Biochemist: Which surface of the target does this antibody Fv cover? The target is the ATP-cone domain of the transcriptional repressor NrdR from Novosphingobium aromaticivorans.

Target sequence: VVVVKSGERREPFDRSKIEQSVALACRKRPVNQERLDQLVSGIQRQIETMGDAEVASKVIGEMVMEGLRQLDSVAYIRFASVYRDFTEARD

Starting Fv: VH: QVQLVQSGAEVKKPGASVKVSCKASGYTFTDYYYHWVRQAPGQGLEWMGRIDAEDGETKYAPRLQDRVTMTRDTSTSTVYMELSSLRSEDTAVYYCARAVQDYPFSFDVWGQGTTVTVSS VL: DVVMTQSPLSLPVTLGQPASISCKSSQSLDYLFDFDLLNWFQQRPGQSPRRLIYKASNRDSGVPDRFSGSGSGTDFTLKISRVEAEDVGVYYCMQSLQSPYTFGQGTRLEIK

Predicted complex (target, then binder):
């Protein structure tokens, strides 16, 4: 699967980038590694189930945000502040 | 109003230490990292390190790690940077700046700067 | 350490004309699939630095739209479409991908 970024840049899907971003968002949060791994694996399965050769990076970002929202609200806010340009981490 | 207010100018002799404060107001203090950046006269900017206001965890620039200590006081919403064994090349304006906690986000609010002069 | 190299270091510009500042990093600044952790700051004479651009191209709140950032990977550009007198100062790029965070040398913009 190829990830299509803004400006039409392309790179292969790399699970480790998702793992790193989720781990960073969950630093110091009461979320164990098993739950983090399940989140990332679930996102990967969603992408694979879509059957598309390409996926937009924005779609992956939305999947991560939705998963974090269910997992830990502070982790969600941390990720969203970078990804959606929330000007204040107050949501 | 979101702001960072730093302590006043300092004049020190070589070998002394200096402790600069940076007081946060207008927002939840513990939600942010606080970074310190210095600027020697006529020079560019140098990142010194940062502190997590929530638990006090620090990370320092390797060049300075032997001489810098950062602390915070959650009851007064204040961070501190102490630099020991001062040399003339430590003469600079020292800035504090905040960043969203635990994320690679840039410095959206800066303090006014604190001039530290080291002279014999 | 990631080295940030700016050019030019001195940039005299005629009022109302465009200006362009280059910043190159010694390593890619790509974070996740979506953005680069490259920041631009403006320091007016006698003032603290102020953030202009984050994530390479996102303008900070209150920054005039004549400022724009572009680039990816290792090559980044700050552009001012029409230089105003208030734009005089020093402009710095900074990477925030990995510690220690590092700045370019600065570009001094002056009205000639």
């Amino acid at each position: 699967v190829v990830v299509v970024k803004s400006g039409e840049r392309r790179e292969p899907f790399d699970r480790s980038k998702i793992e790193q971003s989720v781990a960073l968002a969950c630093r110091k949060r009461p979320v164990n590694q098993e739950r983090l791994d399940q989140l990332v694996s679930g996102i990967q399965r969603q992408i694979e189930t879509m059957g598309d050769a390409e996926v937009a990076s924005k779609v992956i970002g939305e999947m991560v945000m939705e998963g974090l929202r269910q997992l830990d609200s502070v982790a969600y806010i941390r990720f969203a502040s970078v990804y959606r340009d929330f000007t204040e981490a107050r949501d | 109003q979101v702001q960072l207010v730093q302590s006043g100018a300092e004049v020190k002799k070589p070998g002394a230490s200096v402790k600069v404060s940076c007081k946060a107001s207008g927002y939840t203090f513990t939600d942010y990292y606080y970074h310190w950046v210095r600027q020697a006269p006529g020079q560019g900017l140098e990142w010194m390190g940062r502190i997590d206001a929530e638990d006090g965890e620090t990370k320092y620039a390797p060049r300075l790690q032997d001489r810098v200590t950062m602390t915070r006081d959650t009851s007064t919403s204040t961070v501190y940077m102490e630099l020991s064994s001062l040399r003339s090349e430590d003469t600079a304006v020292y800035y504090c700046a905040r960043a969203v906690q635990d994320y690679p986000f840039s410095f959206d609010v800066w303090g006014q700067g604190t001039t530290v002069t080291v002279s014999s | 350490d990631v080295v940030m190299t700016q050019s030019p270091l001195s940039l005299p510009v005629t009022l109302g004309q465009p200006a362009s500042i280059s910043c190159k990093s010694s390593q890619s600044l790509d974070y996740l699939f979506d953005f680069d952790l490259l920041n631009w700051f403006q320091q007016r004479p006698g003032q603290s630095p102020r953030r202009l651009i984050y994530k390479a191209s996102n303008r900070d709140s209150g920054v005039p739209d004549r400022f724009s950032g572009s680039g990816s990977g290792t090559d980044f550009t700050l552009k001012i479409s029409r230089v105003e007198a208030e734009d005089v100062g020093v402009y710095y790029c900074m990477q925030s991908l990995q510690s220690p965070y590092t700045f370019g040398q600065g570009t001094r913009l002056e009205i000639k």

Structural biologist: It covers parts of several helices, the N-terminal strands and nearby loops. All structures and binding changes here are computed rather than measured, reflecting how a structure prediction model rates each variant's interface. H: and L: mark the heavy and light chains, each numbered sequentially; target residues have no prefix.

Biochemist: What do H:Q101T, L:L32F and L:F35I do?

Structural biologist: The modelled interaction gets stronger, and all three are kept. The start has no reliable placement, but now L:Phe32 sits among Ile18, Ser21, Gly61, Val64, Phe79 and Tyr83, while L:Ile35 meets Val82 and Phe86. H:Thr101 makes no lasting contact. A ring plausibly suits that largely nonpolar pocket, though no substitution is isolated.

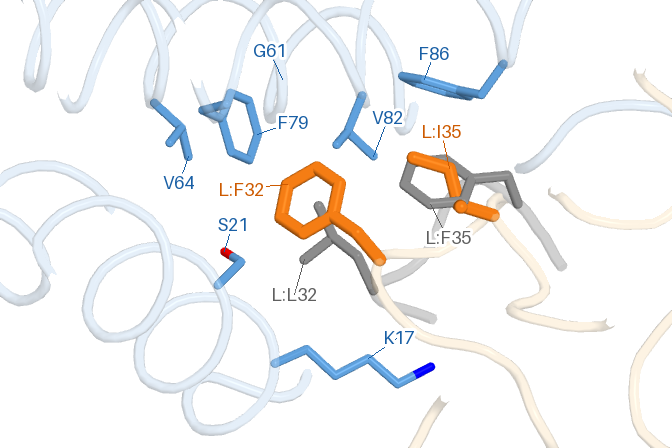
L:L32F and L:F35I, old side chains gray and new ones orange, with target residues including Val64, Phe79 and Val82 in blue. The close-ups each come from a single predicted structure, whose polar contacts are dashed; the text follows the consensus of the predictions, so the two can differ.

Biochemist: Building on that, what about H:Y33E, L:F32M and L:D34H?

Structural biologist: A large predicted loss, with no trustworthy pose. The candidate replaces the pocket ring, H:Tyr33, which hydrogen-bonds to Arg27, and L:Asp34, which bonds to Ser6 and Ser57 and pairs with Arg9. Any of these could matter.

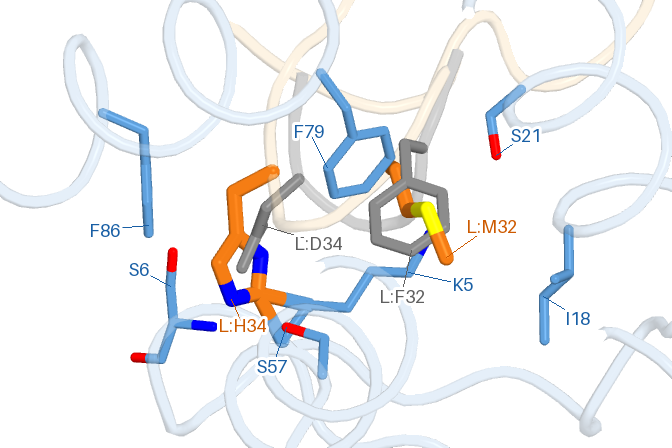
L:D34H and L:F32M with Ser6, Ser57 and Phe79.

Biochemist: And H:D102R, L:D30L and L:D34F?

Structural biologist: That scores far below the best design so far and cannot be placed confidently. H:Asp102 only grazes Arg27, but L:Asp30 forms salt bridges with Lys5 and Lys17. Removing three carboxylates and adding arginine probably suits this basic surface poorly.

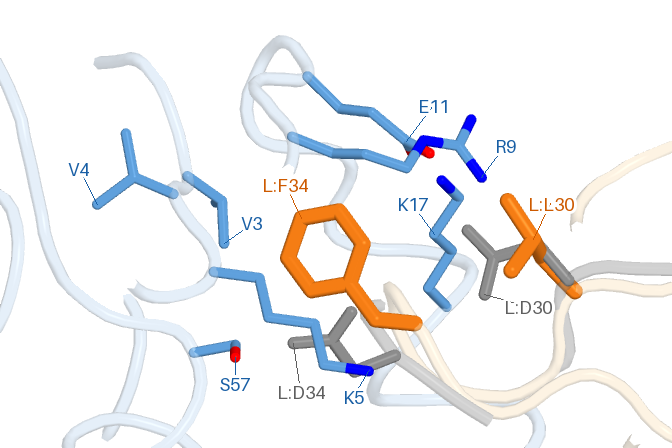
L:D34F and L:D30L with Lys5, Arg9 and Lys17.

Biochemist: How do H:Y33W, L:D30R and L:I35V fare?

Structural biologist: The modelled interaction gets much weaker and the pose uncertain. Arginine replacing L:Asp30 could repel both lysines, although enlarging the ring against Arg27 or trimming the side chain against Val82 may contribute.

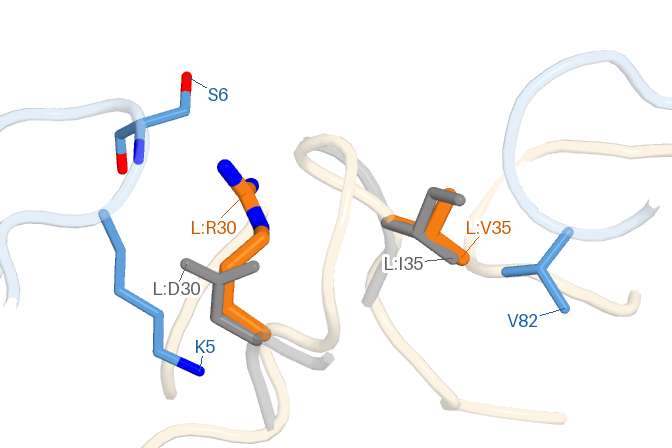
L:D30R and L:I35V with Lys5, Ser6 and Val82, the old binder laid onto the new pose.

Biochemist: What about L:D34F with L:S96A?

Structural biologist: It scores about the same and is not kept. Phenylalanine trades the aspartate's polar links for packing along Val3, Val4, Lys5 and Arg9 through Glu11, plus a backbone hydrogen bond to Lys5. Neither L:Ser96 nor its replacement makes steady contact. Packing on Val82 grows while heavy-chain salt bridges to Arg27 and Lys28 disappear, so the effects may cancel.

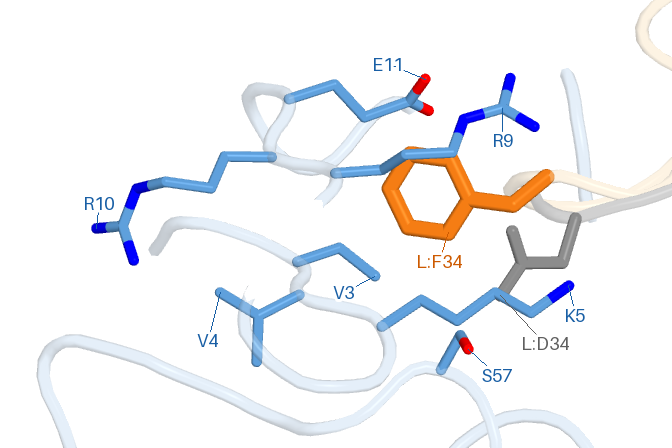
L:D34F with Val3, Lys5, Arg9 and Glu11.

Biochemist: And L:D34F with L:Y31V?

Structural biologist: A predicted loss, without a dependable pose. L:Tyr31 normally rests on Ser21 and Leu24. Since the previous candidate tolerates L:D34F, losing the tyrosine is the likelier cause.

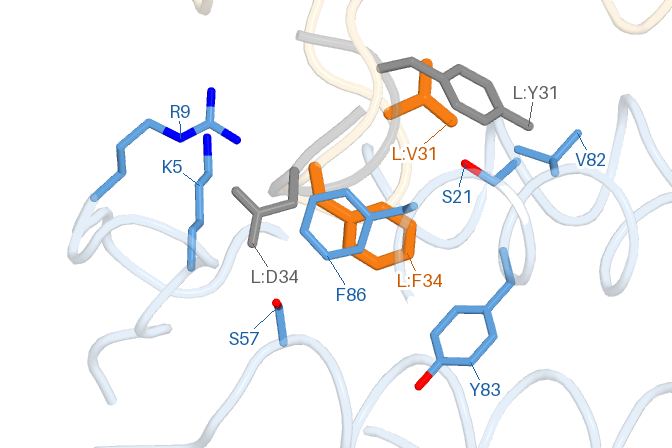
L:D34F and L:Y31V with Lys5, Arg9 and Ser21.

Biochemist: What happens with H:D52Y, H:E57W and L:D34M?

Structural biologist: The candidate scores far below the best design so far, and its placement is unresolved. H:Asp52 pairs with Lys28, H:Glu57 with Arg27 and Lys28, and L:Asp34 with Arg9. Bulky neutral replacements cannot form those salt bridges, which may explain the loss.

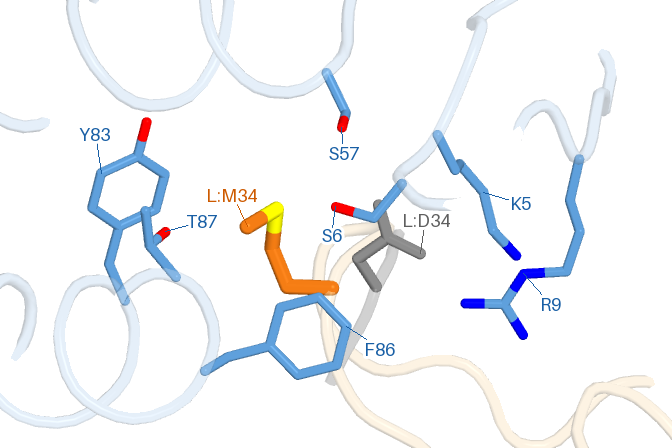
L:D34M with Ser6, Arg9 and Ser57.

Biochemist: How about H:D102Y and L:N58T?

Structural biologist: A large predicted gain, and both carry forward. Where aspartate brushed Arg27, H:Tyr102 lies against Arg78; aromatic rings suit arginine's long, flat-ended side chain. Neighbouring H:Tyr103 gains packing on Arg78 and a hydrogen bond to Ser81, and H:Glu54 settles against Lys28. L:N58T gives up a marginal contact with Asp85, so the new tyrosine seems more important, though the two change together.

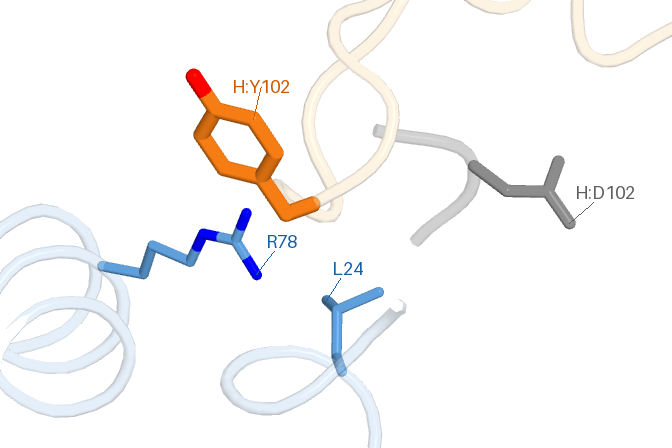
H:D102Y with Leu24 and Arg78, the old binder superimposed on the new pose.

Biochemist: Then H:V100Y and H:Y103K?

Structural biologist: The prediction is essentially unchanged, so neither is adopted here. H:Tyr100 reaches Glu88, where valine had no stable contact. H:Lys103 keeps the Ser81 bond and Val82 packing, exchanging contact with Arg78 for a Glu88 salt bridge, apparently an even trade.

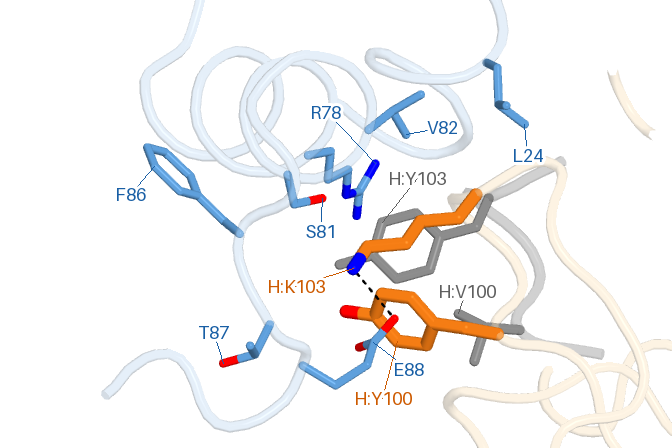
H:Y103K and H:V100Y with Arg78, Ser81 and Glu88.

Biochemist: What of H:T101K, H:Y103K and L:F32L?

Structural biologist: The modelled interaction gets weaker. Leucine retains only Phe79 and Tyr83 from the ring's pocket. H:Lys101 loses threonine's faint contacts with Leu24 and Arg27, and although H:Lys103 pairs with Asp91, H:Asp52 and H:Glu54 each lose a salt bridge. An underfilled pocket is one possible cause.

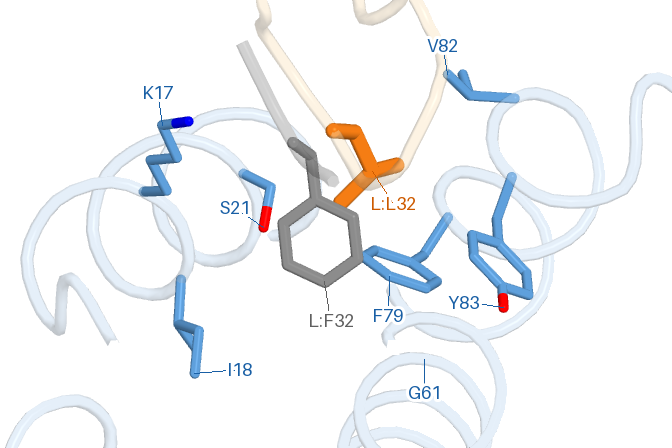
L:F32L with Ile18, Phe79 and Tyr83.

Biochemist: Suppose H:T101K and L:F32L come with H:Y102D instead?

Structural biologist: That also brings a predicted loss. The pose shifts, and leucine touches just Ser21 and Phe79. H:Asp102 still meets Arg78 and pairs with Arg27, to which H:Lys101 makes a backbone hydrogen bond. Both candidates share the leucine and H:Lys101, so those effects cannot be separated.

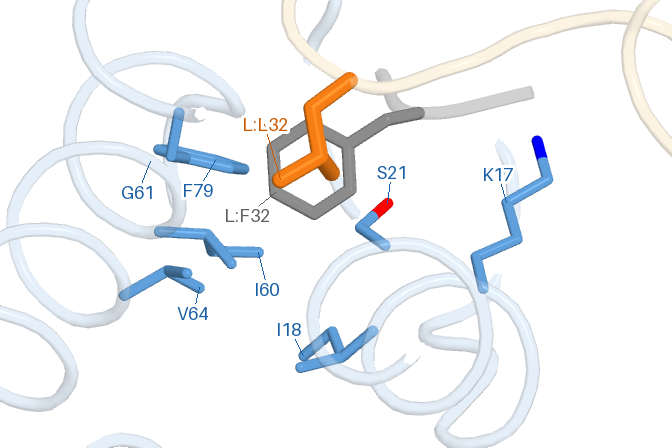
L:F32L with Ser21, Val64 and Phe79.

Biochemist: And H:T101W, H:Y102W and L:D34Y?

Structural biologist: They score far below the best design so far. Both tryptophans reach Arg78, and L:Tyr34 spreads along the strands. But the aspartate's serine bonds and Arg9 salt bridge go, H:Asp55 loses its pairing with Lys28, and H:Tyr103 loses its Arg78 packing and Ser81 bond. Extra bulk seems to displace useful interactions.

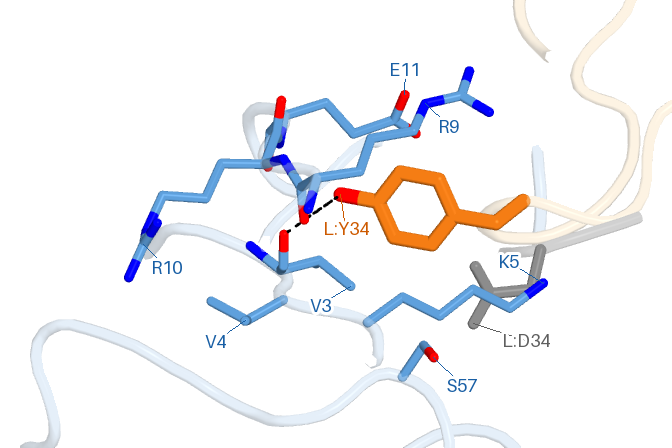
L:D34Y with Val3, Lys5, Arg9 and Glu11.

Biochemist: What do H:A99S, H:V100Y and H:Y103K give?

Structural biologist: A slight predicted gain, and all three are kept. H:Tyr100 skims Asp91, while H:Lys103 preserves the Ser81 bond and Val82 contact but leaves Arg78. Only H:A99S distinguishes this from the earlier level-scoring pair, yet neither alanine nor serine steadily touches the target. The contacts don't explain the gain.

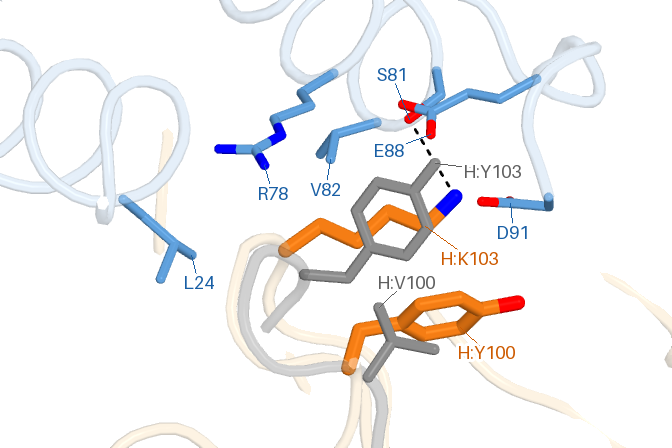
H:Y103K and H:V100Y with Ser81, Val82 and Asp91.

Biochemist: From there, H:T101Q and L:F32L?

Structural biologist: They score about level and are left out. Leucine loses Lys17, Ile18, Gly61 and Val64, while glutamine hydrogen-bonds to Arg27 and Lys28, where threonine hardly engages. Those bonds may compensate, or the ring may matter less than its contacts suggest.

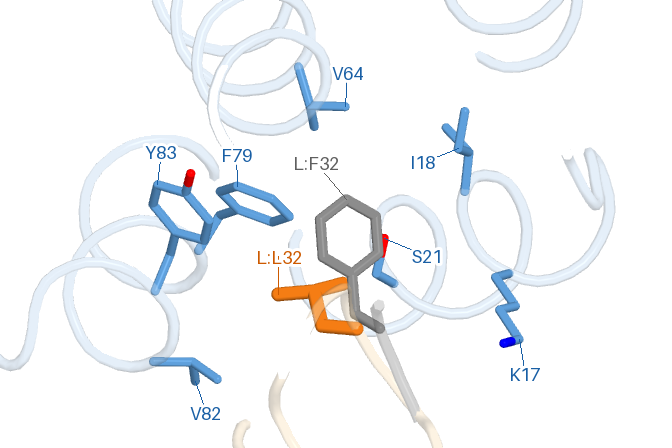
L:F32L with Ile18, Ser21 and Phe79.

Biochemist: What about L:Y31N, L:D34N and L:I35F?

Structural biologist: The modelled interaction gets far weaker, and the pose moves. L:Asn31 lacks tyrosine's packing on Gln20 and Ser21. L:Asn34 still bonds to Ser57 but loses Ser6 and Arg9, and L:Phe35 keeps Val82 while swapping Tyr83 for Phe86. Losing a ring and a charge together probably unsettles this loop.

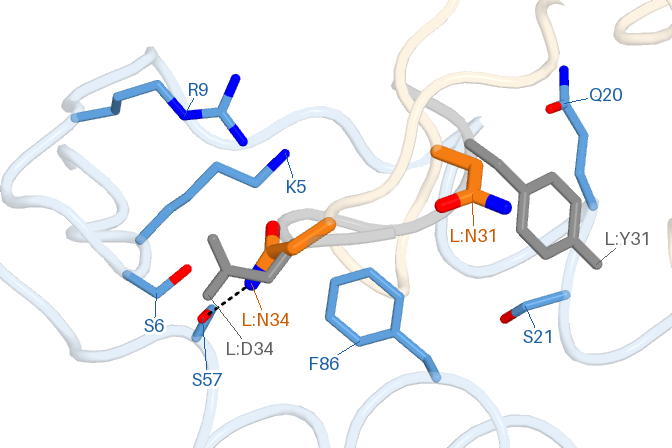
L:D34N and L:Y31N with Ser6, Arg9, Gln20 and Ser21.

Biochemist: And H:Y102H, H:F107M and L:S99D?

Structural biologist: There is no appreciable predicted change, and none is retained. Histidine stays against Arg78, hydrogen-bonding to it where tyrosine bonded to Glu88, so a smaller ring appears adequate. The other two positions have no persistent target contact before or after.

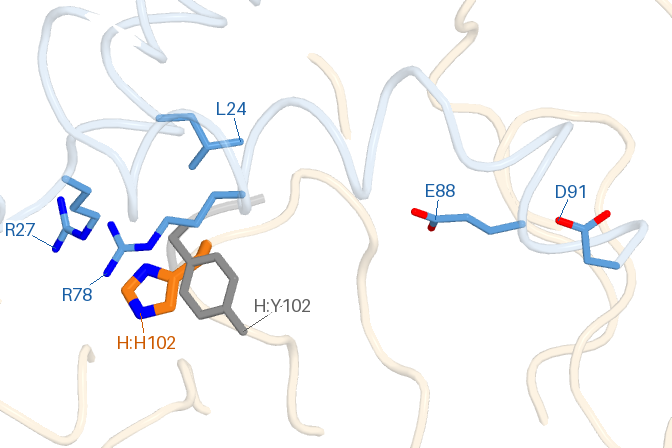
H:Y102H with Arg78 and Glu88.

Biochemist: How do H:Y102P and L:D30Q compare?

Structural biologist: They score far below the best design so far, with no credible placement. Glutamine lacks the charge that pairs with Lys5 and Lys17. Proline removes the aromatic ring from Arg78 and constrains the backbone. Either could be responsible.

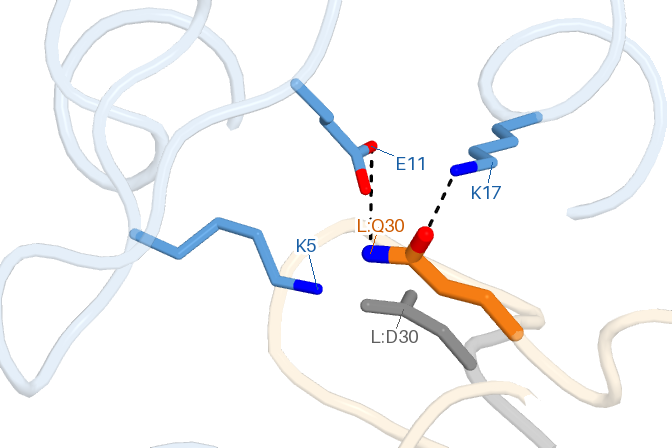
L:D30Q with Lys5, Glu11 and Lys17.

Biochemist: What follows from H:T101V, L:D30L and L:D34F?

Structural biologist: A large predicted loss. Valine rests on Arg27 and phenylalanine again covers the strands, but L:Leu30 has only a backbone bond to Lys17 in place of the salt bridges. H:Glu54 also loses Lys28. With L:D34F tolerated once before, L:D30L is the main suspect.

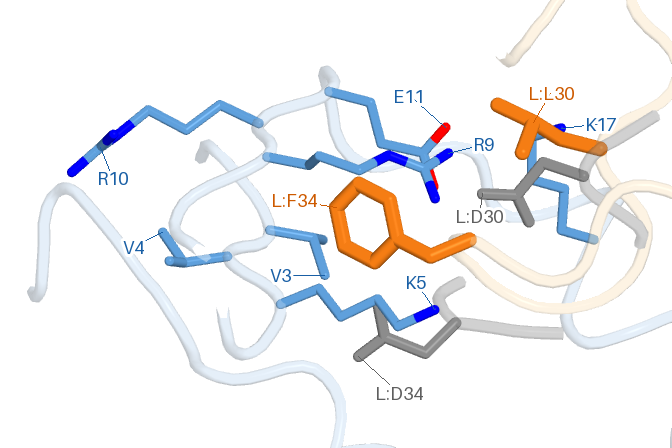
L:D34F and L:D30L with Lys5, Arg9 and Lys17.

Biochemist: And H:E57I, H:Y102K and L:T58N?

Structural biologist: The modelled interaction becomes much weaker. H:Lys102 puts a positive charge beside Arg78 and lacks tyrosine's bond to Glu88. H:Ile57 drops a faint Arg27 contact, and H:Tyr33 loses its bond to that arginine. L:Asn58 gains a bond to Asp85, but repulsion and lost contacts plausibly outweigh it.

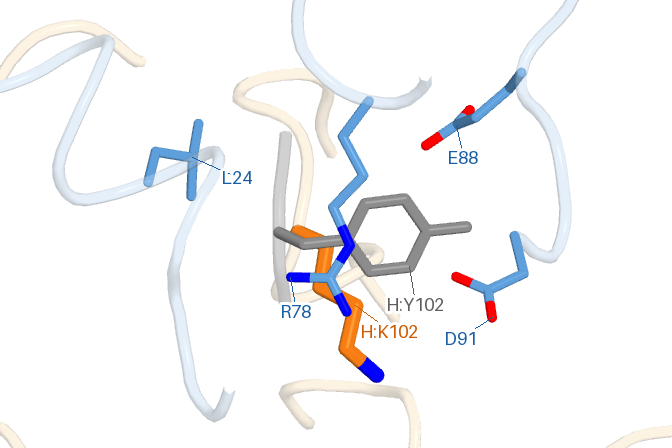
H:Y102K with Arg78, Glu88 and Asp91.

Biochemist: Which design comes out best overall?

Structural biologist: The one carrying H:A99S, H:V100Y, H:Q101T, H:D102Y, H:Y103K, L:L32F, L:F35I and L:N58T. It scores far above the start, with a moderately confident predicted interface.

Its sequence: VH: QVQLVQSGAEVKKPGASVKVSCKASGYTFTDYYYHWVRQAPGQGLEWMGRIDAEDGETKYAPRLQDRVTMTRDTSTSTVYMELSSLRSEDTAVYYCARSYTYKPFSFDVWGQGTTVTVSS VL: DVVMTQSPLSLPVTLGQPASISCKSSQSLDYFFDIDLLNWFQQRPGQSPRRLIYKASTRDSGVPDRFSGSGSGTDFTLKISRVEAEDVGVYYCMQSLQSPYTFGQGTRLEIK

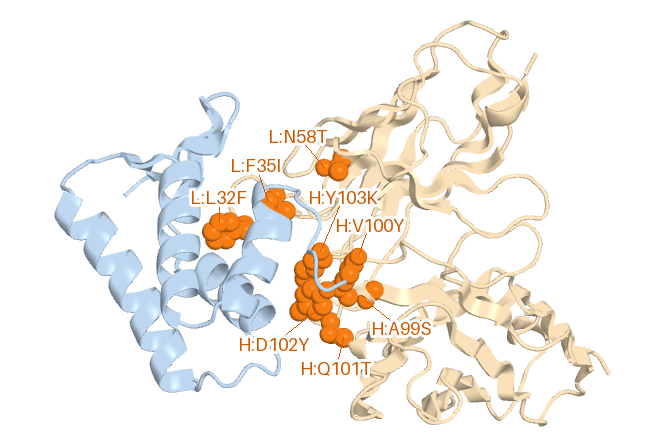
The final complex, target pale blue and binder pale orange, with side chains that differ from the start as orange spheres.

Biochemist: So what does this target want from a binder?

Structural biologist: The predictions favor nonpolar packing flanked by acidic side chains. In the first light-chain loop, that means L:Tyr31 against Gln20 and Ser21, L:Phe32 among Ile18, Val64 and Phe79, L:Phe33 on Val3 and Ile60, and L:Ile35 on Val82. Leucine can replace L:Phe32 in one combination. L:Asp30 pairs with Lys5 and Lys17, and every candidate replacing it suffers a large predicted loss, though always alongside other substitutions. L:Asp34 suits Ser6, Arg9 and Ser57, with phenylalanine tolerated only once.

On the heavy chain, they favor H:Tyr33 and the carboxylates of H:Asp52, H:Glu54 and H:Asp55 around Arg27 and Lys28, a modest ring like H:Tyr102 against Arg78, and a hydrogen-bonding side chain like H:Lys103 at Ser81. They argue against stripping the acidic groups, placing positive charge beside the target's lysines and arginines, or adding several bulky rings at once.